The target is a toxin from Macrococcus, and the binder is a 63-residue miniprotein made of two helices joined by a loop.

Target sequence: MPYGLSGLYLGNPNVILIKKKLPYKKSVEVLSEEIGHYFTSAGDITDYKKNAKQEAQARRKGYELIVNFDSLIEAWKFGIHNLYGMAEYFEVSQDFIMKSIDHLKQKYGLVVMHNNYRILLDPLNITQFHEVY
Starting design: MRIFRRLLSELGEIIADLAEQEERAEREAAESGSEEDREKVRIVREIREELAELYEAAAAQLQ

In silico complex, binder last:
Amino acid sequence: MPYGLSGLYLGNPNVILIKKKLPYKKSVEVLSEEIGHYFTSAGDITDYKKNAKQEAQARRKGYELIVNFDSLIEAWKFGIHNLYGMAEYFEVSQDFIMKSIDHLKQKYGLVVMHNNYRILLDPLNITQFHEVY
Amino acid sequence: MRIFRRLLSELGEIIADLAEQEERAEREAAESGSEEDREKVRIVREIREELAELYEAAAAQLQ
């Protein structure tokens, strides 16, 4: 697929949005992935040729644009603790949420300390630090 | 539409940054006259134009 210059490497999200009317959640996912392609090439804008490694990096960046530790904490504070609620809160599919969390597990491990919160990624659980008195 | 609008806003910022990068690349190419610098201008311009098309397509879905 020789889609180099017409869409940040691909018959990629850009082309899909232009040519198809997508369900809303899919539109969010596609837009996030397309923005991810930009970020994966920002260090050297002239070296963005398409390949599987770069496409995977862009997809993973797209996951983080939606699901990251800050946004997970925000969702948790709103009482959103299950997959269905997260899909509605983040406005993406449940599959996208699961893949985003898997990405975070692979990158950071199963336990993360962030902004006075302890985040467990399998199963997902978030607790705030409590001062011992 | 909260997330979609946030992503669209971020895309707008990226496009503005690319426009600045394009202007800078044009000045550098004018100064050097090199084919390498002219090629950089074309690449940056093409990326900015493609992202602008994405922006318009995405914005249209808010209609």

Helix 1 of the binder does most of the gripping. Near its start, R2 hydrogen-bonds through its side chain to the backbone of the target's Y89, and the backbones of R2 and I3 bond to the target's E91. F4 and L7 lie on a largely greasy patch of the target formed by Y24, V28, L31 and I35, with S27 and S32 at its edges. Further along, I14, D17 and L18 meet the target's Y38. Helix 2 adds I43, I47, L54, A57 and A58, which touch target residues including I18, L31, E34, I45 and T46.

Everything here, shapes and outcomes alike, comes from computed models, so each statement about binding is a prediction and not a measurement.

Each step changes the working design, which is the best version so far. A change is carried forward only if it is predicted to bind better.

### Step 1: positions 7 and 47

Q: L7 sits in helix 1 against the target's V28, L31, S32 and I35. I47, in helix 2, touches the target's L8, I45 and Y48. In the computational model, do L7F and I47L together tighten or loosen the complex?

A: They loosen it, and by a large margin, so the starting design remains the working design. The model finds no trustworthy placement for the pair, so there are no new contacts to read. Phenylalanine is bulkier than leucine and may not fit where L7 sits, but I47L changes at the same time and could share the blame.

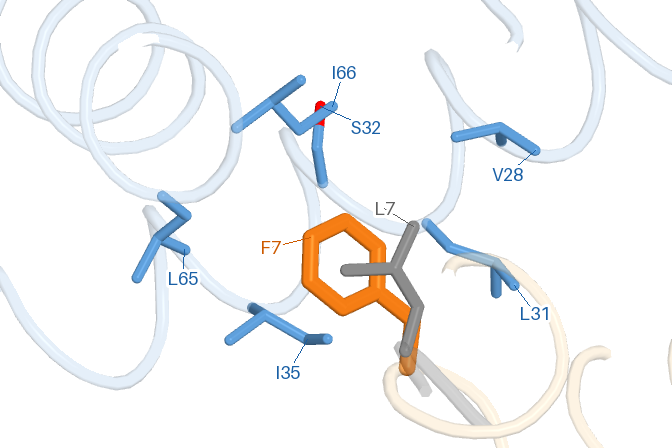
L7F, with the old side chain in gray, the new one in orange and target residues including V28, L31, S32 and I35 in blue. The close-ups each come from a single predicted structure, whose polar contacts are dashed; only those that persist from model to model count as bonds in the text.

### Step 2: positions 4 and 54

Q: F4 lies on the target's Y24, S27, V28 and L31, and its backbone hydrogen-bonds to Y24. L54, in helix 2, touches the target's N14, L31 and E34. Do F4W and L54M improve binding to the target?

A: No, the pair is predicted to be roughly neutral, and the working design stays put. W4 covers the same four target residues but loses the backbone bond to Y24, while M54 keeps its contacts and adds the target's L17. Both swaps keep large, mostly nonpolar side chains, which probably explains why so little changes.

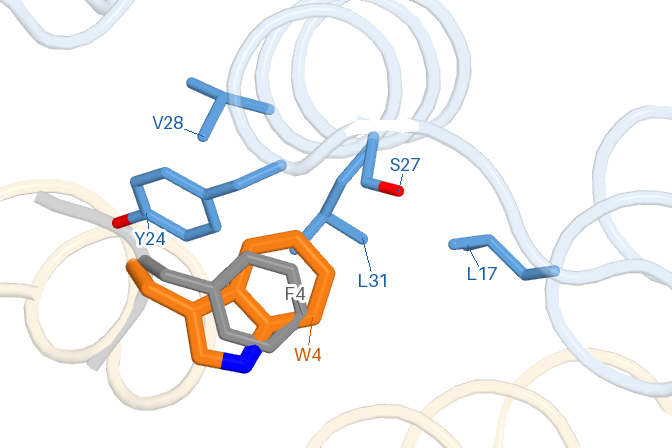
F4W beside the target's Y24, S27, V28 and L31.

### Step 3: position 57

Q: A57 is a small helix 2 residue resting on the target's I18. Does A57I bring about stronger binding than that of the working design?

A: No, binding is predicted to weaken, and A57 stays. I57 actually touches more of the target, reaching L17 as well as I18, while I3 elsewhere loses its contact with the target's V28. Step 2 shows that same loss without a penalty, so it is a poor explanation by itself. Perhaps the extra bulk is simply too much for a spot that holds alanine.

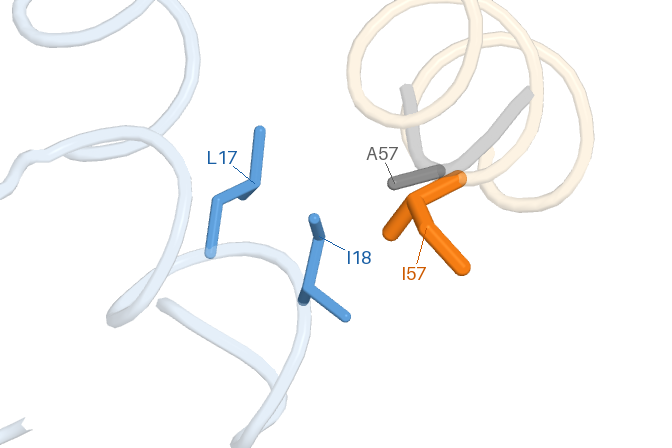
A57I beside the target's L17 and I18.

### Step 4: positions 2, 21 and 57

Q: R2 rests on the target's Y89, bonds through its side chain to that residue's backbone, and bonds through its own backbone to E91. Q21 only grazes the target's Y38, and A57 touches I18. If we introduced R2F, Q21R and A57L, should we expect the binder to improve?

A: No, the model expects a decline, and none of the three is kept. It offers no reliable arrangement of the new side chains. Phenylalanine cannot replace the hydrogen bond made by the arginine side chain, which is a plausible cost, but three changes at once leave the blame unassigned.

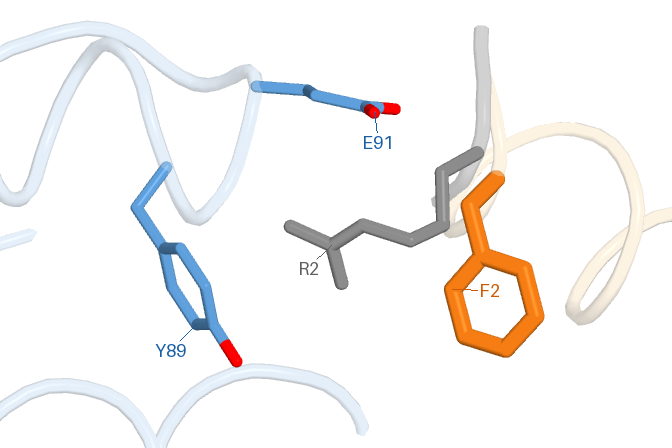
R2F beside the target's Y89 and E91.

### Step 5: position 4

Q: F4 is still in place, lying on the target's Y24, S27, V28 and L31 with its backbone bonded to Y24. Report the expected binding outcome of F4D relative to the working design.

A: Binding is likely to be severely impaired, and F4 stays. The model does not settle on a dependable pose, so D4 has no contacts to describe. This is a single change, so the predicted drop belongs to it alone. The likely reason is that aspartate is small and negatively charged, a poor substitute for a large nonpolar ring on a mostly greasy patch.

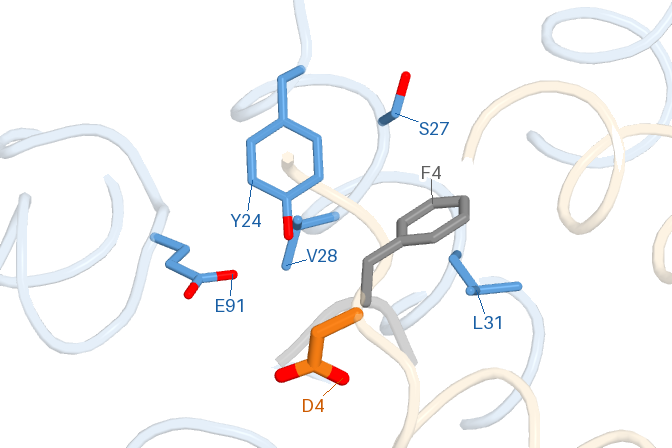
F4D laid onto the earlier design's pose, near the target's Y24, S27, V28 and L31.

### Step 6: positions 4, 43 and 50

Q: F4 has the contacts just described. In helix 2, I43 touches the target's T46, and E50 comes only lightly near L8 and N14. Estimate whether F4H, I43M and E50T together improve, impair or maintain binding.

A: They likely impair it, so the working design is unchanged. H4 still lies on the target's Y24, S27, V28 and L31, but without the backbone bond to Y24. M43 keeps T46, and T50 now meets the target's Y9. Histidine is more polar than phenylalanine, which may suit this patch less well, though the other two changes could also contribute.

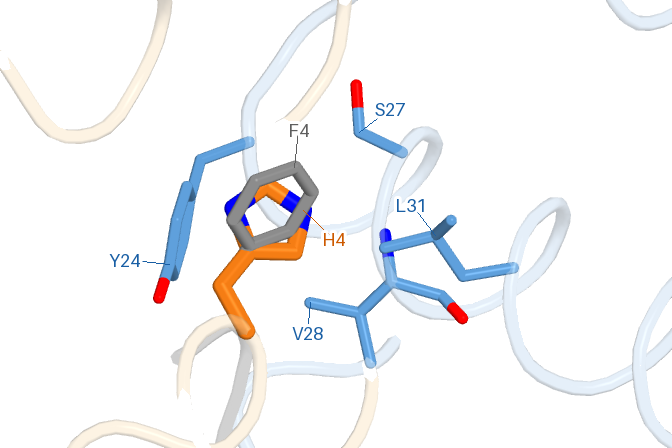
F4H beside the target's Y24, S27, V28 and L31.

### Step 7: positions 7 and 21

Q: L7 lies against the target's V28, L31, S32 and I35, and Q21 just grazes Y38. In the computational model, do L7V and Q21L tighten or loosen the complex?

A: They loosen it, and L7 and Q21 both remain. Neither new side chain can be placed with confidence. Valine is smaller than leucine and would probably fill less of the space beside those target residues. Q21L is present too, so this reading is tentative.

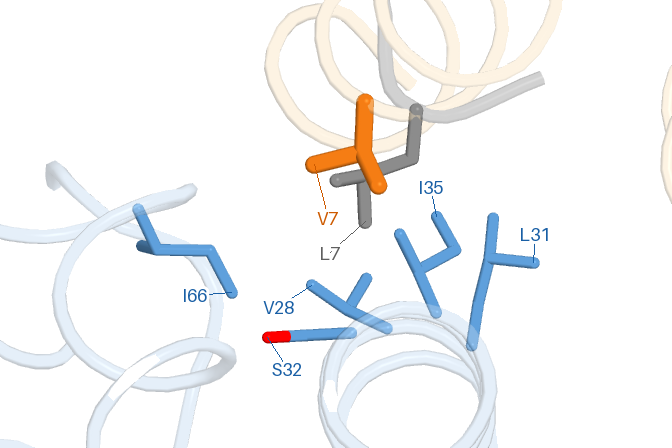
L7V beside target residues including V28, L31, S32 and I35.

### Step 8: positions 7 and 50

Q: L7 keeps the same four target neighbors, and E50 sits loosely near the target's L8 and N14. Do L7Y and E50D improve binding to the target?

A: No, they are predicted to make it much worse, and the working design is kept. Again the model yields no pose worth interpreting. Tyrosine brings both a bulky ring and a polar hydroxyl to a spot that leucine fills with plain nonpolar bulk, a likely problem. E50D keeps the negative charge but cannot be ruled out as a contributor.

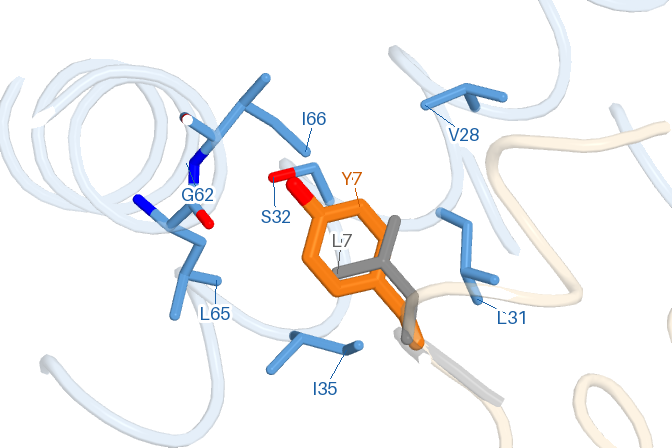
L7Y laid onto the earlier design's pose, near target residues including V28, L31, S32 and I35.

### Step 9: positions 1, 4 and 58

Q: M1 touches the target's Y24 from the loop before helix 1. F4 covers Y24, S27, V28 and L31 and bonds to Y24 through its backbone. A58, in helix 2, rests on L31. Do M1A, F4L and A58S bring about stronger binding than that of the working design?

A: Yes, stronger binding is predicted, and all three changes are carried forward. The backbone of A1 now bonds to the target's Y24 and E91. L4 keeps its backbone bond to Y24 but lies against that residue alone, and S58 only skims I18 and L31. Elsewhere, E53 forms a salt bridge with the target's K19. Leucine keeps position 4 nonpolar, which fits the patch, but the gain cannot be divided among the three.

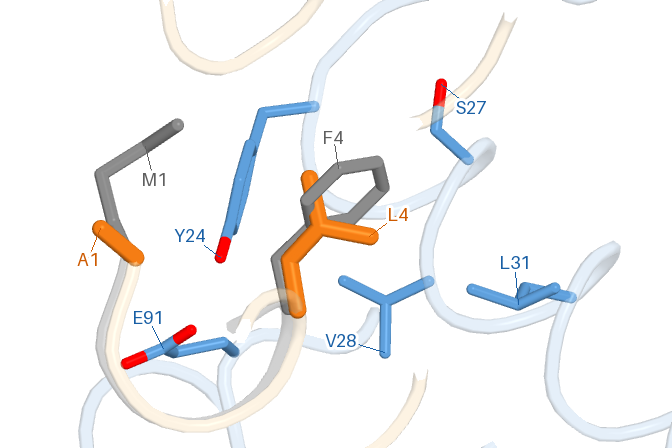
M1A and F4L beside target residues including Y24, V28, L31 and E91.

### Step 10: positions 50, 54 and 58

Q: In the new working design, E50 hovers near the target's L8, Y9, N12 and V15, L54 lies on V15, I18, L31 and E34, and S58 skims I18 and L31. If we introduced E50Y, L54Q and S58I, should we expect the binder to improve?

A: No, a decline is expected, and the step 9 design stands. Y50 gains contact with the target's V15, I18 and E34, and I58 settles on L31, but Q54 keeps only I18. The salt bridge between E53 and the target's K19 also disappears. Replacing nonpolar L54 with polar glutamine is a plausible weakness, though not one this trio can prove.

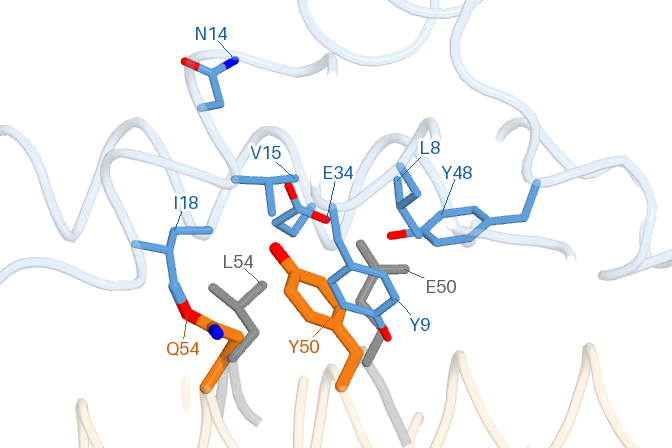
E50Y and L54Q beside target residues including V15, I18 and E34.

### Step 11: position 60

Q: A60 lies in helix 2 and has no steady contact with the target. Report the expected binding outcome of A60E relative to the working design.

A: It is likely comparable, so A60 stays. E60 has no steady contact with the target either. A side chain that does not meet the target has little direct say in binding, even when it gains a charge.

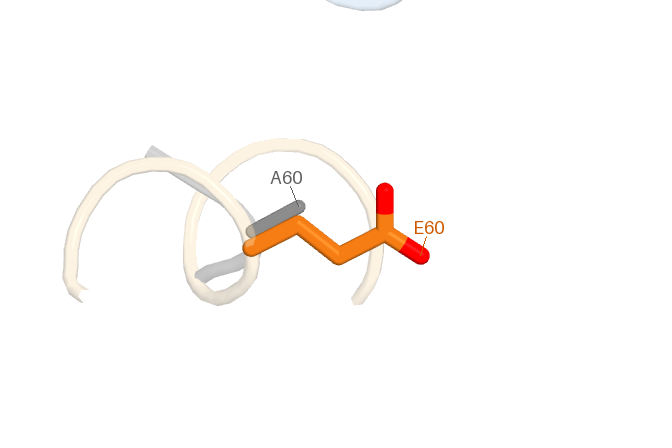
A60E, with no target residue close enough to be drawn.

### Step 12: position 17

Q: D17, in helix 1, hydrogen-bonds to the target's Y38. Estimate whether D17E improves, impairs or maintains binding.

A: It likely impairs binding, and D17 is retained. E17 only brushes Y38, and the hydrogen bond is gone. Both residues carry a negative charge, so charge is not the difference; glutamate's longer side chain probably places its acid group less favorably.

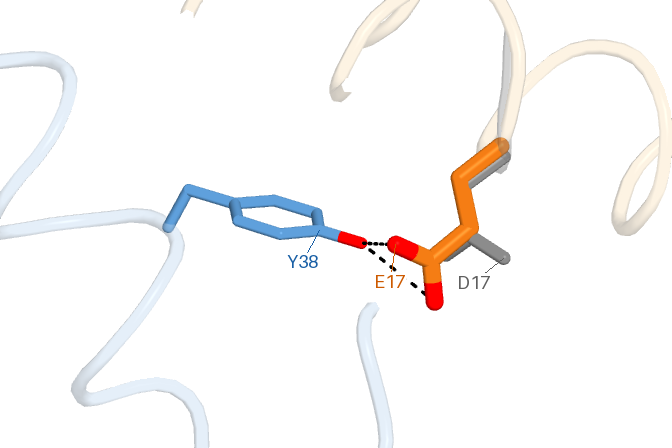
D17E beside the target's Y38.

### Step 13: position 61

Q: Q61, near the end of helix 2, touches the target's S27 and hydrogen-bonds to it. In the computational model, does Q61F tighten or loosen the complex?

A: It tightens the complex, and F61 joins the working design. F61 gives up S27 and lies on the target's Y24 instead. The backbone bond of L4 moves from Y24 to E91. As the only change, Q61F earns the predicted gain, probably because a nonpolar aromatic ring suits a tyrosine neighbor.

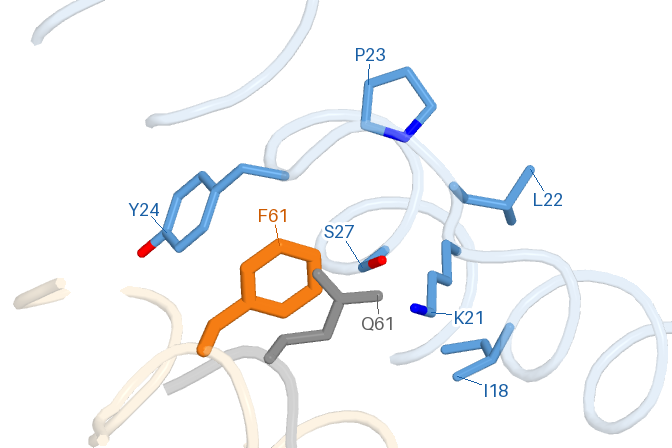
Q61F beside target residues including P23, Y24 and S27.

### Step 14: position 10

Q: E10, in helix 1, lies against the target's I35 and F39. Does E10L improve binding to the target?

A: No, it is predicted to be roughly neutral, and E10 stays for now. L10 touches the same two residues, while L11 gains I35 and E50 gains a hydrogen bond to the target's N12. Leucine looks like the better chemical match for I35 and F39, yet the contacts do not explain why no advantage follows.

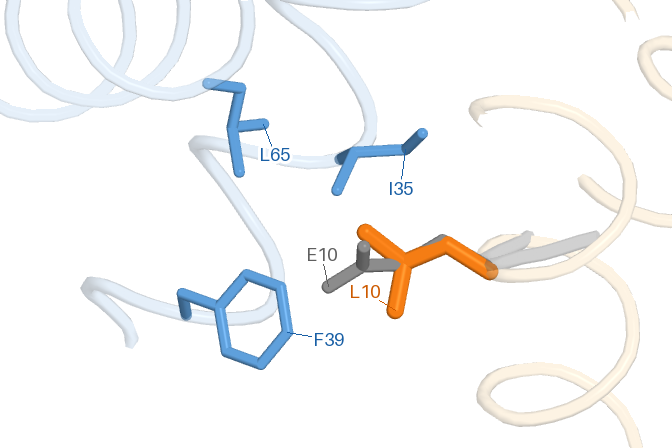
E10L beside the target's I35, F39 and L65.

### Step 15: positions 10 and 11

Q: E10 still touches the target's I35 and F39, and its neighbor L11 comes only lightly near L31 and I35. Do E10I and L11T bring about stronger binding than that of the working design?

A: Yes, stronger binding is predicted, and both changes are carried forward. I10 lies on the target's I35, T11 on L31, and L7 picks up L65. I10 offers a nonpolar partner for I35, but step 14 shows that a nonpolar residue here is not enough by itself in leucine's case. The gain belongs to the pair.

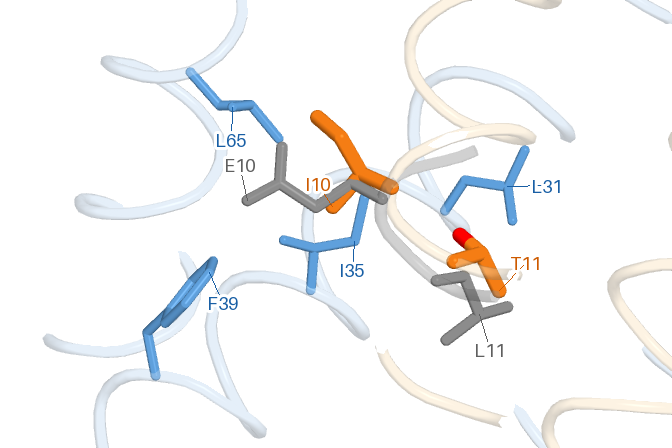
E10I and L11T beside the target's L31, I35, F39 and L65.

### Step 16: positions 21 and 51

Q: Q21 comes lightly near the target's Y38 and I45, and L51, in helix 2, touches E34. If we introduced Q21M and L51H, should we expect the binder to improve?

A: No, no meaningful change is expected, and neither is kept. M21 makes firmer contact with Y38, while H51 leaves E34 for the target's Y48. One contact is strengthened and another is exchanged, which may roughly balance out.

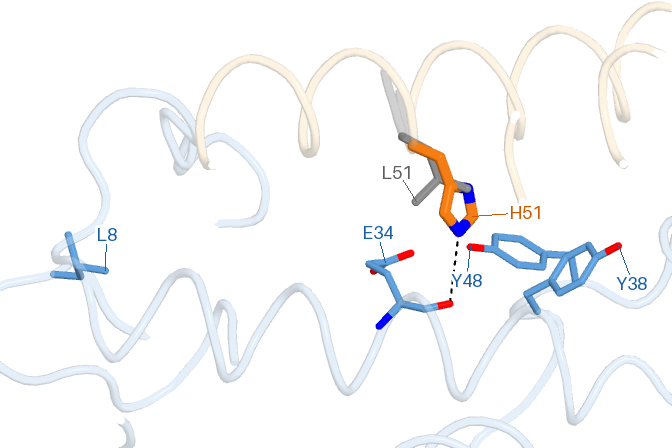
L51H beside target residues including E34 and Y48.

### Step 17: position 46

Q: E46, in helix 2, makes no steady contact with the target. Report the expected binding outcome of E46D relative to the working design.

A: It is likely comparable to the working design, which keeps E46. D46 makes no steady contact either, and the negative charge is preserved, so little about the interface should differ.

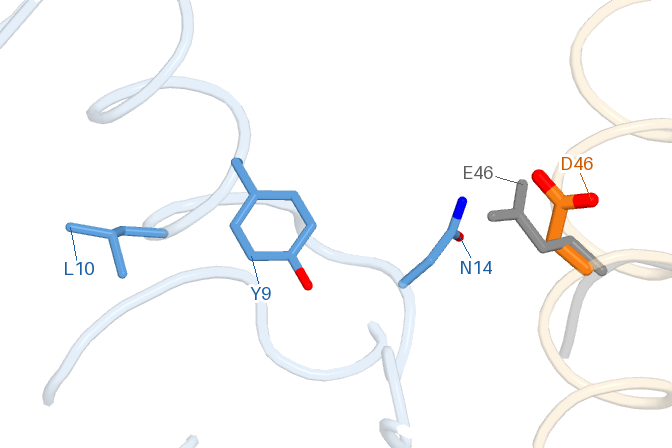
E46D near the target's Y9, L10 and N14.

### The final design

The overall best is the design from step 15. It carries M1A, F4L, E10I, L11T, A58S and Q61F, and it is predicted to bind far better than the starting design.

Final design: ARILRRLLSITGEIIADLAEQEERAEREAAESGSEEDREKVRIVREIREELAELYEASAAFLQ

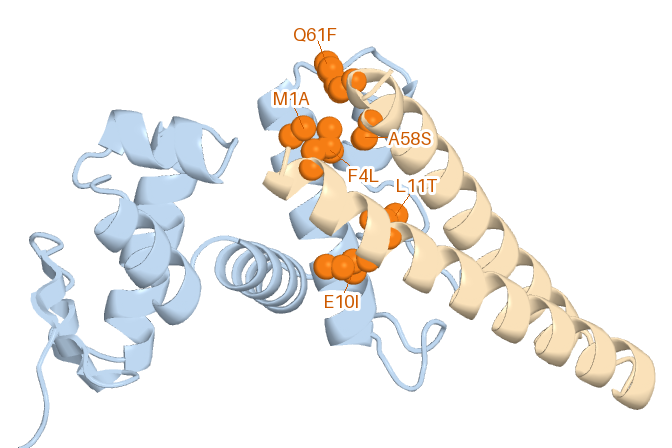
The whole final complex, with the target in pale blue, the binder in pale orange and the side chains that differ from the start as orange spheres.

### What this target wants from a binder

The predictions favor a nonpolar first half of helix 1 against the target's Y24, V28, L31 and I35. Position 7 looks best as leucine: phenylalanine, valine and tyrosine all fare worse, though each arrives with a second change. Position 4 accepts leucine or tryptophan in combination, while aspartate alone is strongly disfavored. Position 10 tolerates glutamate or leucine equally, and isoleucine appears there only in a winning pair with T11.

Polar contacts matter at particular points. D17 is worth keeping for its hydrogen bond to the target's Y38, since even glutamate is predicted to cost binding. R2 seems worth keeping for its bond to the backbone of Y89, although its replacement is tested only alongside other changes.

On helix 2, an aromatic residue at position 61 is favored beside the target's Y24. Position 57 is better small, as isoleucine alone does worse. Position 54 probably wants a nonpolar side chain, but glutamine there is tried only in a losing trio. Positions 46 and 60, which do not meet the target, matter little in the changes tried.

Above all, the predictions advise against putting a charge on the greasy patch, and against judging a change by its number of contacts: I57 touches more of the target than A57 and is still predicted to bind less well.